# Variants of an antibody Fv against ribosomal silencing factor RsfS

An exposed tryptophan on a strand is the most distinctive residue of the site examined here, on the ribosomal silencing factor RsfS from Chlorobiaceae. RsfS proteins bind the large ribosomal subunit and help to silence translation. The binder was an antibody Fv, with its heavy-chain variable domain called HC and its light-chain variable domain LC. No binding was measured for this document: structures and outcomes alike are computed.

Target: MKSEHESNEAMVQEIEESELLAQRIAELALEKKCEVVKILDVRGLTSITDFFVIATADSERKAKASADHILDELRTEEGERPLHVEGLDSQHWILLDYVDVVVHLFLPDERRFYDLESLWSDAPTTLVG

Starting design: VH: EVQLVESGGGLVQPGGSLRLSCAASEFTVSDYEMSWVRQAPGKGLEWVSVIVYREITFYADSVKGRFTISRDSSKNTLYLQMNSLRAEDTAVYYCARAVSLLIFAYWGQGTLVTVSS VL: DIQMTQPPSPLFASVGDRVTITCRASQSISNNLAWYQQKPGKAPKLLIYKASTLQSGVPSRFSGSGSETEFTLTISSLQPDDFATYYCQQYYDRSTTFGQGTKVEIK

Predicted structure:
């Protein structure tokens, strides 16, 4: 019989790998001067993913450059490769699917139009910058 | 050349169901925002539904809960499942592609759905 | 929903006329407006987006202007191919709406 102390082991709080990945992606977006960078914690609200990272790029070139920066840095630093990348043709809405984190890079009109944040209004949201 | 070809229209009774298909060529349907837009006889255009990246979908209030948009990347085809059809659903249904913001640069030729007793 | 209002149909014109079609939004939509042309039995054709940007392949006699709530499609010199119905569309939010259309008919 294990001691009562084993059942009372402090609940170890550990930042999940998906949350650390979301934070890193948000930092990379900010390095490329993306605006209104938010992390939406959708754990417990959907099975699609754990986090959304939503950011605004003010031009097609900035959207592409930011996507490329995230892709390159995560591959180099973490060995992370996305499952899917969408929207590189238009550069108006780029989606990077890292399974447990989904990144949305929008031009301003597209961010307002799709308004993904209101679909997930119950999600804890962090404005990173 | 981008092409969109709708099919599956026809005559159906009120309360019935129908599935529309839109076969795409020269592009991959999952890479674009794909919509259905309808036009009742003698009337204007009405947006019905859109499917975007990661299969996120939006619907006009008039069809929400009755219609389901989907796509199959292996067949390069967009679908509209229409349930609980009403007389006011009678229209030509167009498949349309937008790059973003529902700016419809490419359209099919439409398929007629008639809901009548 | 944002209501889009176009003038009553039909609008009668002759070849060579300067034709102006207006479209009014029930609230500001910035420049998020598109114009479409539709001929009987045919799908709509995109003419203009962002209120004034001409779609590739559209003749330069078509132009658009306006912002916020008031928009205009202009055909500088009407051609026989231009007799059609013209729709405006707002894409300011995801519940996109069209005007009821303005039919341009031969005088």
């Amino acid at each position: 019989m294990k001691s009562e102390h084993e059942s009372n082991e402090a609940m170890v709080q550990e930042i999940e790998e998906s949350e650390l990945l979301a934070q890193r992606i948000a930092e990379l977006a900010l390095e490329k001067k993306c605006e209104v960078v938010k992390i939406l914690d959708v754990r417990g609200l959907t099975s699609i993913t754990d986090f959304f990272v939503i950011a605004t790029a003010d031009s097609e070139r900035k959207a592409k450059a930011s996507a490329d920066h995230i892709l390159d840095e995560l591959r180099t630093e973490e060995g992370e490769r996305p499952l899917h990348v969408e929207g590189l043709d238009s550069q108006h809405w780029i989606l990077l699917d890292y399974v447990d984190v989904v990144v949305h890079l929008f031009l301003p009109d597209e961010r307002r139009f799709y308004d993904l944040e209101s679909l997930w209004s119950d999600a804890p949201t962090t404005l990173v910058g | 050349e981008v092409q969109l070809v709708e099919s599956g229209g026809g005559l159906v009774q009120p309360g019935g169901s129908l599935r529309l298909s839109c076969a795409a060529s020269e592009f991959t349907v999952s890479d674009y925002e794909m919509s259905w837009v309808r036009q009742a006889p003698g009337k204007g255009l009405e947006w019905v539904s859109v499917i975007v990246y990661r299969e996120i979908t939006f619907y006009a209030d008039s069809v929400k809960g009755r219609f389901t948009i989907s796509r199959d990347s292996s067949k390069n085809t967009l679908y509209l499942q229409m349930n609980s059809l009403r007389a006011e659903d009678t229209a030509v249904y167009y498949c349309a592609r937008a790059v973003s913001l529902l700016i419809f640069a490419y359209w099919g030729q439409g398929t007629l759905v008639t809901v009548s007793s | 929903d944002i209501q889009m209002t176009q003038p009553p149909s039909p609008l009668f014109a002759s070849v060579g006329d300067r034709v102006t079609i207006t479209c009014r939004a029930s609230q500001s939509i910035s420049n998020n407006l598109a114009w479409y042309q539709q001929k009987p039995g045919k799908a709509p054709k995109l003419l203009i987006y962002k209120a004034s940007t001409l779609q590739s392949g559209v003749p330069s006699r078509f132009s658009g202007s306006g912002s916020e709530t008031e928009f205009t499609l202009t055909i500088s010199s009407l051609q026989p191919d231009d007799f059609a119905t013209y729709y405006c569309q707002q894409y300011y939010d995801r519940s996109t709406t069209f005007g009821q259309g303005t039919k341009v008919e031969i005088k």

Residues are numbered sequentially along each chain, not by an antibody scheme.

The tryptophan is target Trp93. Around it lay target Glu86, Leu95 and Asp97, and beside these strands ran helices carrying target Asp109, Glu110, Arg112, Phe113, Tyr114 and Leu119. In the starting model, HC Val52 and HC Tyr53 covered Trp93, while HC Arg54 formed a salt bridge with target Asp97. HC Phe58 lay against target Leu119. HC Leu101, HC Leu102 and LC Arg94 all met target Phe113, and HC Glu33 hydrogen-bonded to target Tyr114.

Each variant below was built on the incumbent, the best design at that point, and compared with it.

## 1. HC S100H + LC D93N

HC S100H + LC D93N was predicted to be a neutral pair of changes for binding, and the incumbent stayed. HC Ser100, in CDR-H3, had hydrogen-bonded to target Glu110. His100 lost that bond and lay against target His92 instead. LC residue 93, in CDR-L3, made only marginal contact with target Phe113 as either Asp or Asn. Some contacts of HC Glu33 and HC Leu101 with target Tyr114 also disappeared, so the contacts do not readily explain the level result.

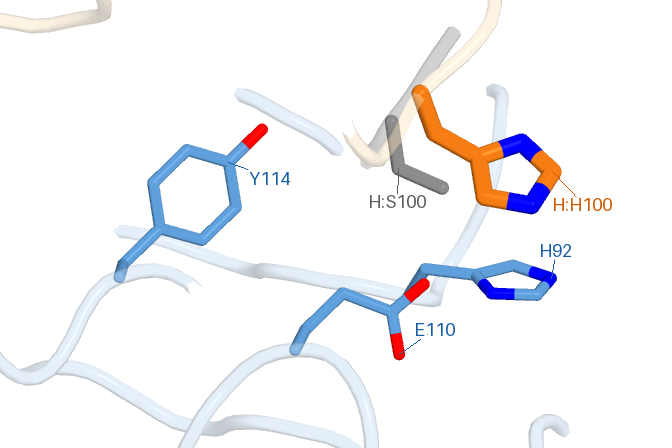
HC S100H with target His92, Glu110 and Tyr114; the old side chain is gray, the new one orange and the target's residues blue. Throughout, dashed lines are the polar contacts of just the one model drawn; the discussion ignores those that don't recur across predictions.

## 2. LC Y92L

The LC Y92L change was predicted to spare affinity for the target, with no clear difference from the incumbent, which was kept. LC Tyr92, in CDR-L3, had packed its side chain against target Arg112 while its backbone hydrogen-bonded to the same residue. Leu92 gave up the packing but kept the backbone bond. That retained bond may be why the smaller, non-aromatic side chain was tolerated.

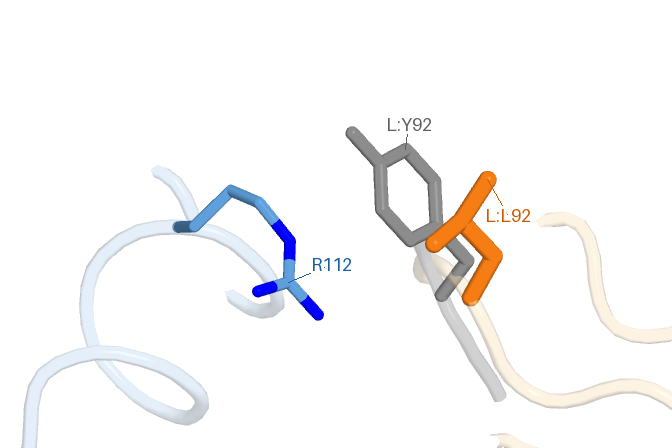
LC Y92L beside target Arg112.

## 3. HC F58A + LC N32D

HC F58A + LC N32D was worth a look because it was predicted to impair binding by a large margin; the incumbent remained. HC Phe58, in CDR-H2, had packed on target Leu119. LC Asn32, in CDR-L1, had only grazed target Asp109 and Arg112. Neither replacement could be placed reliably in the model. Alanine is too small to replace the bulk of phenylalanine, which probably contributed, but the two changes were never separated.

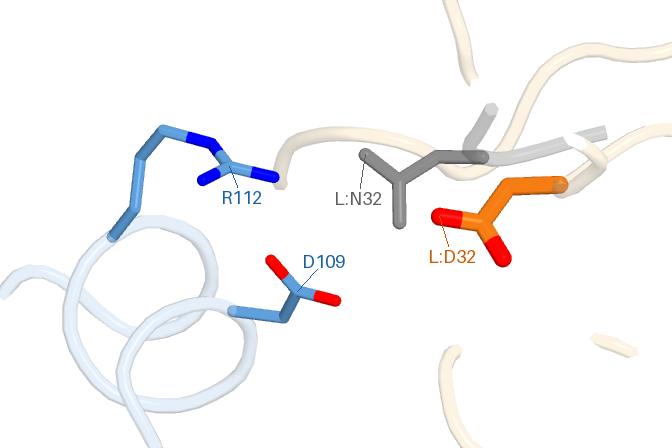
LC N32D near target Asp109 and Arg112.

## 4. HC L101M

Predicted affinity after HC L101M stood plainly above that of the incumbent, and the variant replaced it. HC Leu101, in CDR-H3, had packed on target Asp109, Glu110 and Phe113, with a backbone hydrogen bond to target Tyr114. Met101 kept all of this and added packing on Tyr114. The likely reason is methionine's longer, unbranched side chain, which can cover more of this surface.

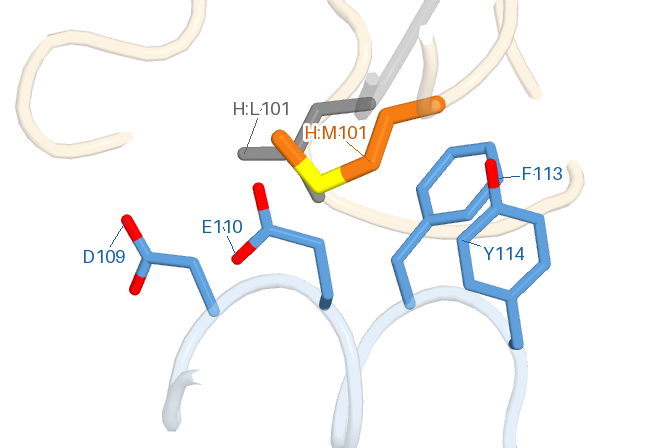
HC L101M with target Asp109, Glu110, Phe113 and Tyr114.

## 5. HC R54F + LC R94M

Under HC R54F + LC R94M, predicted affinity for the target went up plainly, and this variant became the incumbent. HC Arg54, in CDR-H2, had a salt bridge with target Asp97 and hydrogen bonds to the backbone of target Ile48 and Val99. Phe54 gave these up, packing instead on Ile48, Asp97 and Val102. LC Arg94, in CDR-L3, had packed on target Phe113 and hydrogen-bonded to the backbone of Tyr114; Met94 packed on both residues. Nonpolar contact may have outweighed the lost polar bonds, though the gain cannot be assigned to either change.

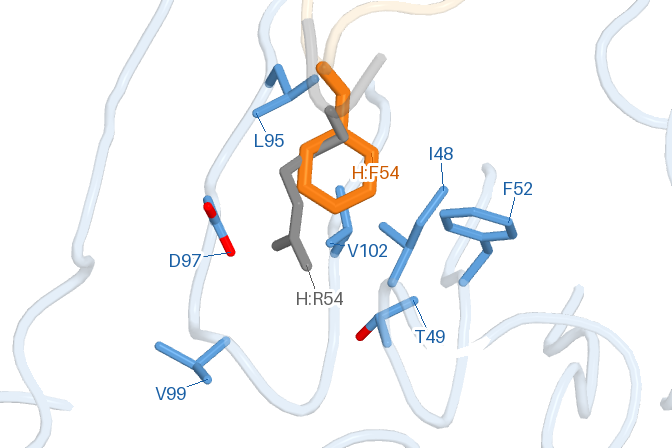
HC R54F with target Ile48, Thr49, Phe52, Leu95, Asp97, Val99 and Val102.

## 6. HC M101I

For the HC M101I variant, predicted binding affinity declined sharply, so the incumbent was retained. Met101 had packed on target Asp109, Glu110, Phe113 and Tyr114 and held a backbone hydrogen bond to Tyr114. Ile101 kept only the packing on Phe113. HC Tyr53 also lost contact with target Glu86 and Leu95, and a few new contacts elsewhere did not compensate. Isoleucine is just as nonpolar as leucine, so its shorter, branched shape is the likelier problem.

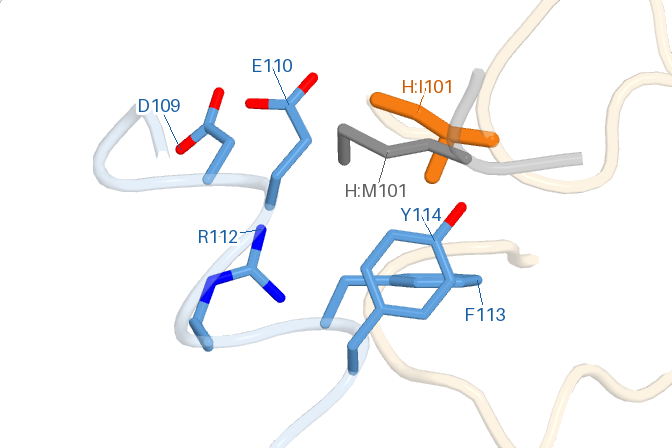
HC M101I with target Asp109, Glu110, Arg112, Phe113 and Tyr114.

## 7. HC F54Y + HC F58L

HC F54Y + HC F58L was best thought of as a downgrade to predicted binding, and a large one; the incumbent stood. Tyr54 kept the packing of Phe54 on target Ile48, Asp97 and Val102 and added a hydrogen bond to Asp97. Leu58, by contrast, had no steady contact with the target, whereas Phe58 had packed on Leu119. The lost contact at position 58 is the more visible fault, but the pair leaves the effect of F54Y unresolved.

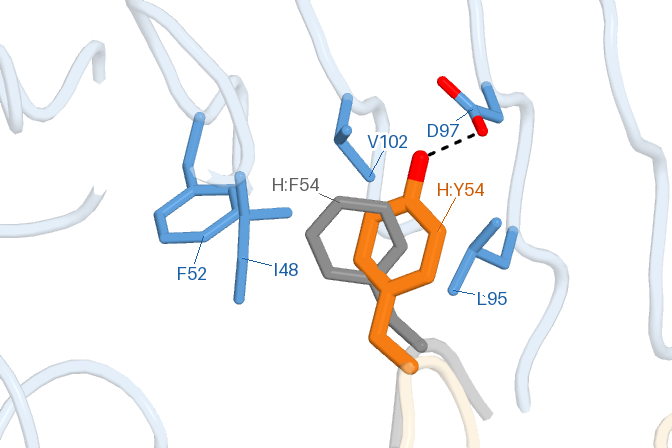
HC F54Y with target Ile48, Phe52, Leu95, Asp97 and Val102.

## 8. HC F54V

The HC F54V change was predicted to spare affinity for the target, ending about level with the incumbent, which was not replaced. Phe54 had packed on target Ile48, Asp97 and Val102; the smaller Val54 packed on Leu95 instead. LC Met94 gained a backbone hydrogen bond with target Phe113. Valine is still nonpolar, which may be enough at this spot even without the aromatic ring.

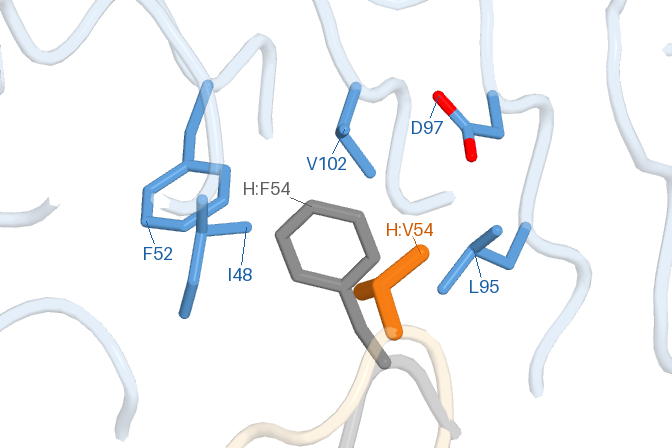
HC F54V with target Ile48, Phe52, Leu95, Asp97 and Val102.

## 9. HC F58R + LC Y92F

HC F58R + LC Y92F was worth a look because it was predicted to impair binding, plainly though not drastically. The incumbent was kept. Arg58 still packed on target Leu119 and added a side-chain hydrogen bond to the backbone of Tyr114. LC Phe92 preserved both the packing on target Arg112 and the backbone bond to it. On contacts alone this variant looked sound, so they do not explain the loss, nor do they show which change caused it.

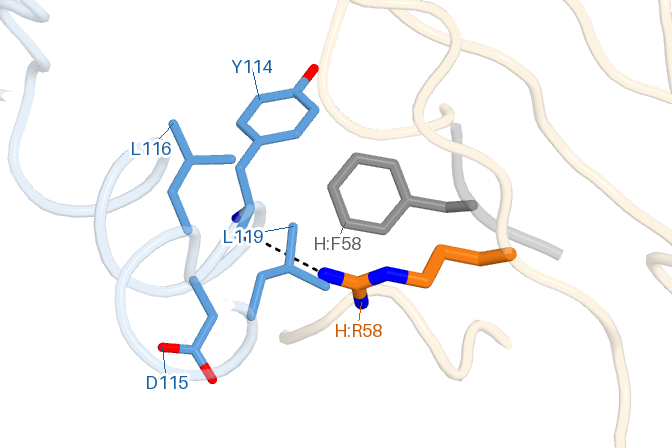
HC F58R with target Tyr114, Asp115, Leu116 and Leu119.

## 10. LC D93L

Predicted affinity after LC D93L stood far below that of the incumbent, which was carried on. LC Asp93 had only marginal contact with target Phe113, and Leu93 had no reliably modelled position. With so little target surface to cover here, a greasy side chain probably had nothing to gain in exchange for the lost polarity.

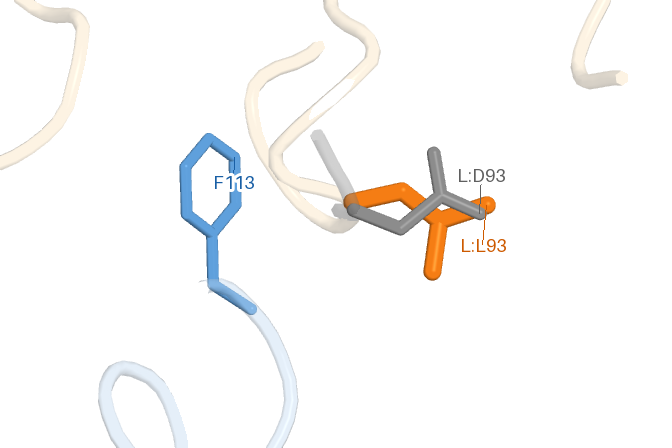
LC D93L near target Phe113, with the variant laid onto the earlier design's pose.

## 11. HC F54D

Under HC F54D, predicted affinity for the target went down plainly, and the incumbent stayed. Asp54 lost the packing of Phe54 on target Ile48, Asp97 and Val102 and touched Leu95 instead. Val54 had shown the same shift in contacts without a clear penalty, so lost packing alone is a poor explanation. The negative charge, introduced among nonpolar residues and near target Asp97, is the likelier cause.

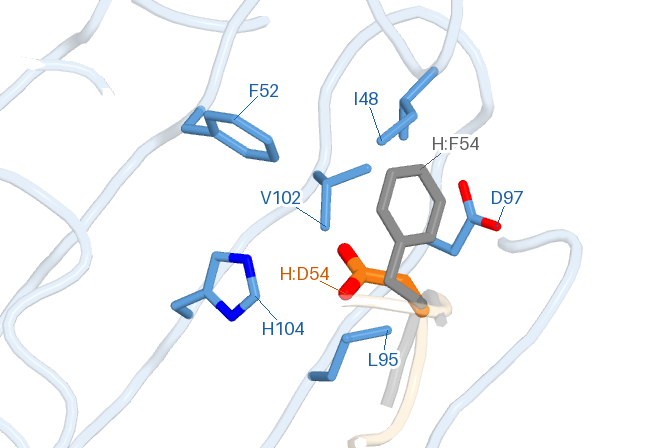
HC F54D with target Ile48, Phe52, Leu95, Asp97, Val102 and His104.

## 12. HC E33V + HC V52W

For the HC E33V + HC V52W variant, predicted binding affinity declined by a large margin, leaving the incumbent in place. HC Glu33, in CDR-H1, had packed on and hydrogen-bonded to target Tyr114, and HC Val52, in CDR-H2, had packed on target Trp93. Neither new side chain was placed reliably. A valine side chain cannot hydrogen-bond, and tryptophan is much bulkier than valine; either could have done the damage, and the pair does not say which.

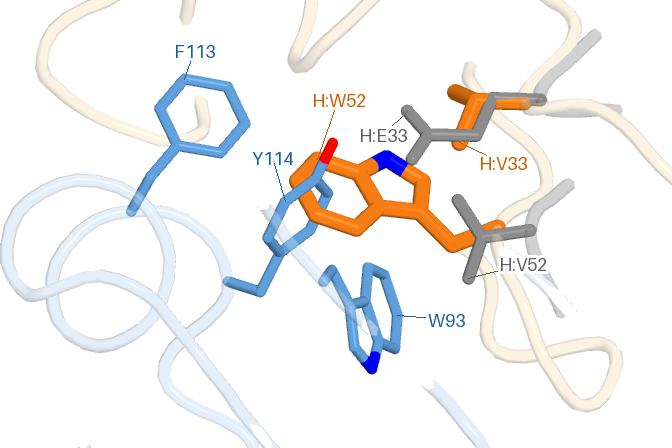
HC V52W and HC E33V with target Trp93, Phe113 and Tyr114, the variant laid onto the earlier design's pose.

## 13. LC D93Q

LC D93Q was best thought of as a neutral change for predicted binding, and the incumbent was not displaced. Gln93 made slight contact with target Arg112 and Phe113, where Asp93 had grazed only Phe113. HC Tyr53 lost its packing on target Leu95. Glutamine lacks aspartate's charge but remains polar, which suggests that polarity matters more here than charge.

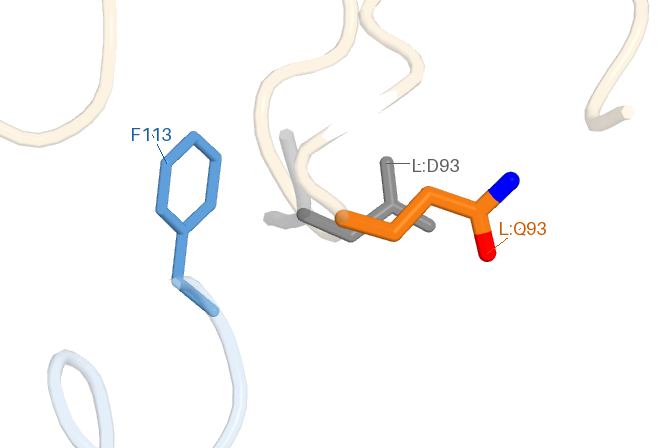
LC D93Q near target Phe113.

## 14. HC Y53K

The HC Y53K change was predicted to boost affinity for the target by a large margin, and the variant became the incumbent. HC Tyr53, in CDR-H2, had packed on target Glu86, Gly87, Trp93 and Leu95. Lys53 kept all but the Gly87 contact. The close approach of HC Asp31 to target Glu86, two like charges, was no longer seen. Lysine's positive charge beside Glu86 probably helped, although no salt bridge appeared in the model.

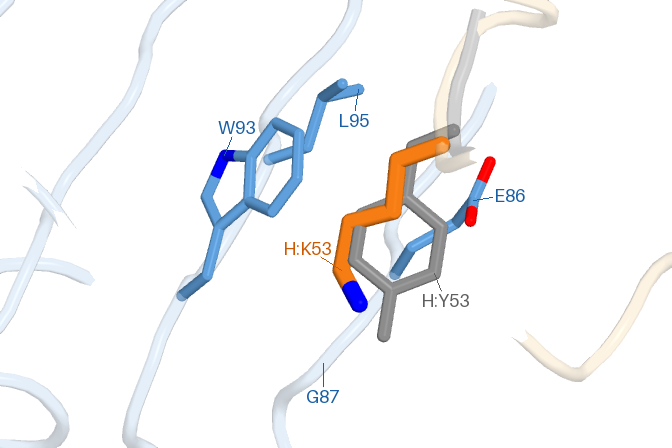
HC Y53K with target Glu86, Gly87, Trp93 and Leu95.

## 15. HC V99E

HC V99E was worth a look because it was not predicted to move binding to the target noticeably, and the incumbent remained. Residue 99, in CDR-H3, had no steady contact with the target as either Val or Glu. That distance from the interface probably explains why even a new charge mattered little.

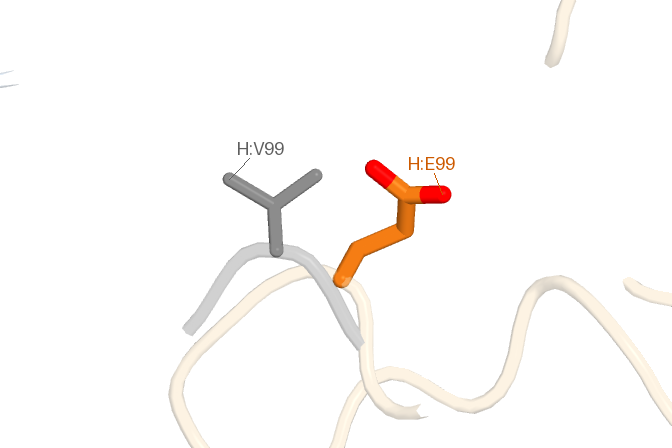
HC V99E, with no target residue close enough to be drawn.

## The final design

The best design overall was the variant from section 14. It carried HC L101M, HC R54F, HC Y53K and LC R94M, and its predicted binding was far better than that of the starting design.

Final design: VH: EVQLVESGGGLVQPGGSLRLSCAASEFTVSDYEMSWVRQAPGKGLEWVSVIVKFEITFYADSVKGRFTISRDSSKNTLYLQMNSLRAEDTAVYYCARAVSMLIFAYWGQGTLVTVSS VL: DIQMTQPPSPLFASVGDRVTITCRASQSISNNLAWYQQKPGKAPKLLIYKASTLQSGVPSRFSGSGSETEFTLTISSLQPDDFATYYCQQYYDMSTTFGQGTKVEIK

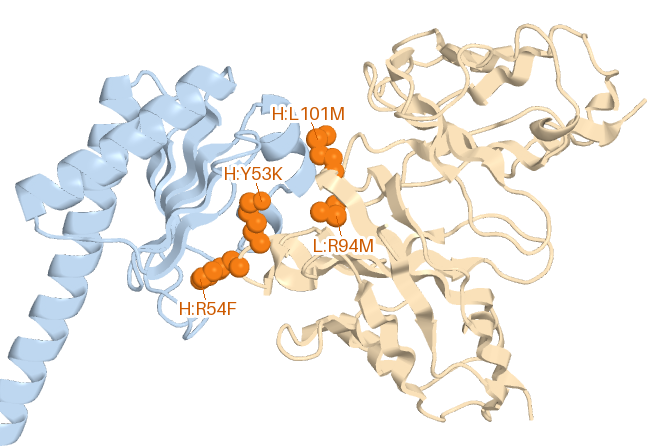
The whole final complex, with the target pale blue, the binder pale orange and the side chains that differ from the start shown as orange spheres.

## What this target wants from a binder

The predictions favored a long, flexible, nonpolar side chain at HC 101, where Met served the helix around target Phe113 and Tyr114 better than Leu and far better than Ile. At HC 53, they favored Lys over Tyr, close to target Glu86 and Trp93.

HC 54 wanted a nonpolar side chain: Phe and Val ranked about level, while Asp was worse. Replacing Arg there helped only in company with LC R94M, so the share of each is unknown. Met at LC 94 is a reasonable choice on the same terms.

Phe is the safest choice at HC 58, against target Leu119. Ala, Leu and Arg all appeared in weaker variants, though always alongside another change. Keeping HC Glu33 and HC Val52 is likewise prudent, as they were only altered together.

LC 93 called for a polar residue: Asp and Gln were about equal, Asn was tolerated alongside another change, and Leu was strongly disfavored. LC 92 was more forgiving, since its backbone bond to target Arg112 survived the change to Leu.

The main things to avoid, as far as the predictions go, are a branched side chain such as Ile at HC 101, a negative charge at HC 54 and a greasy residue at LC 93.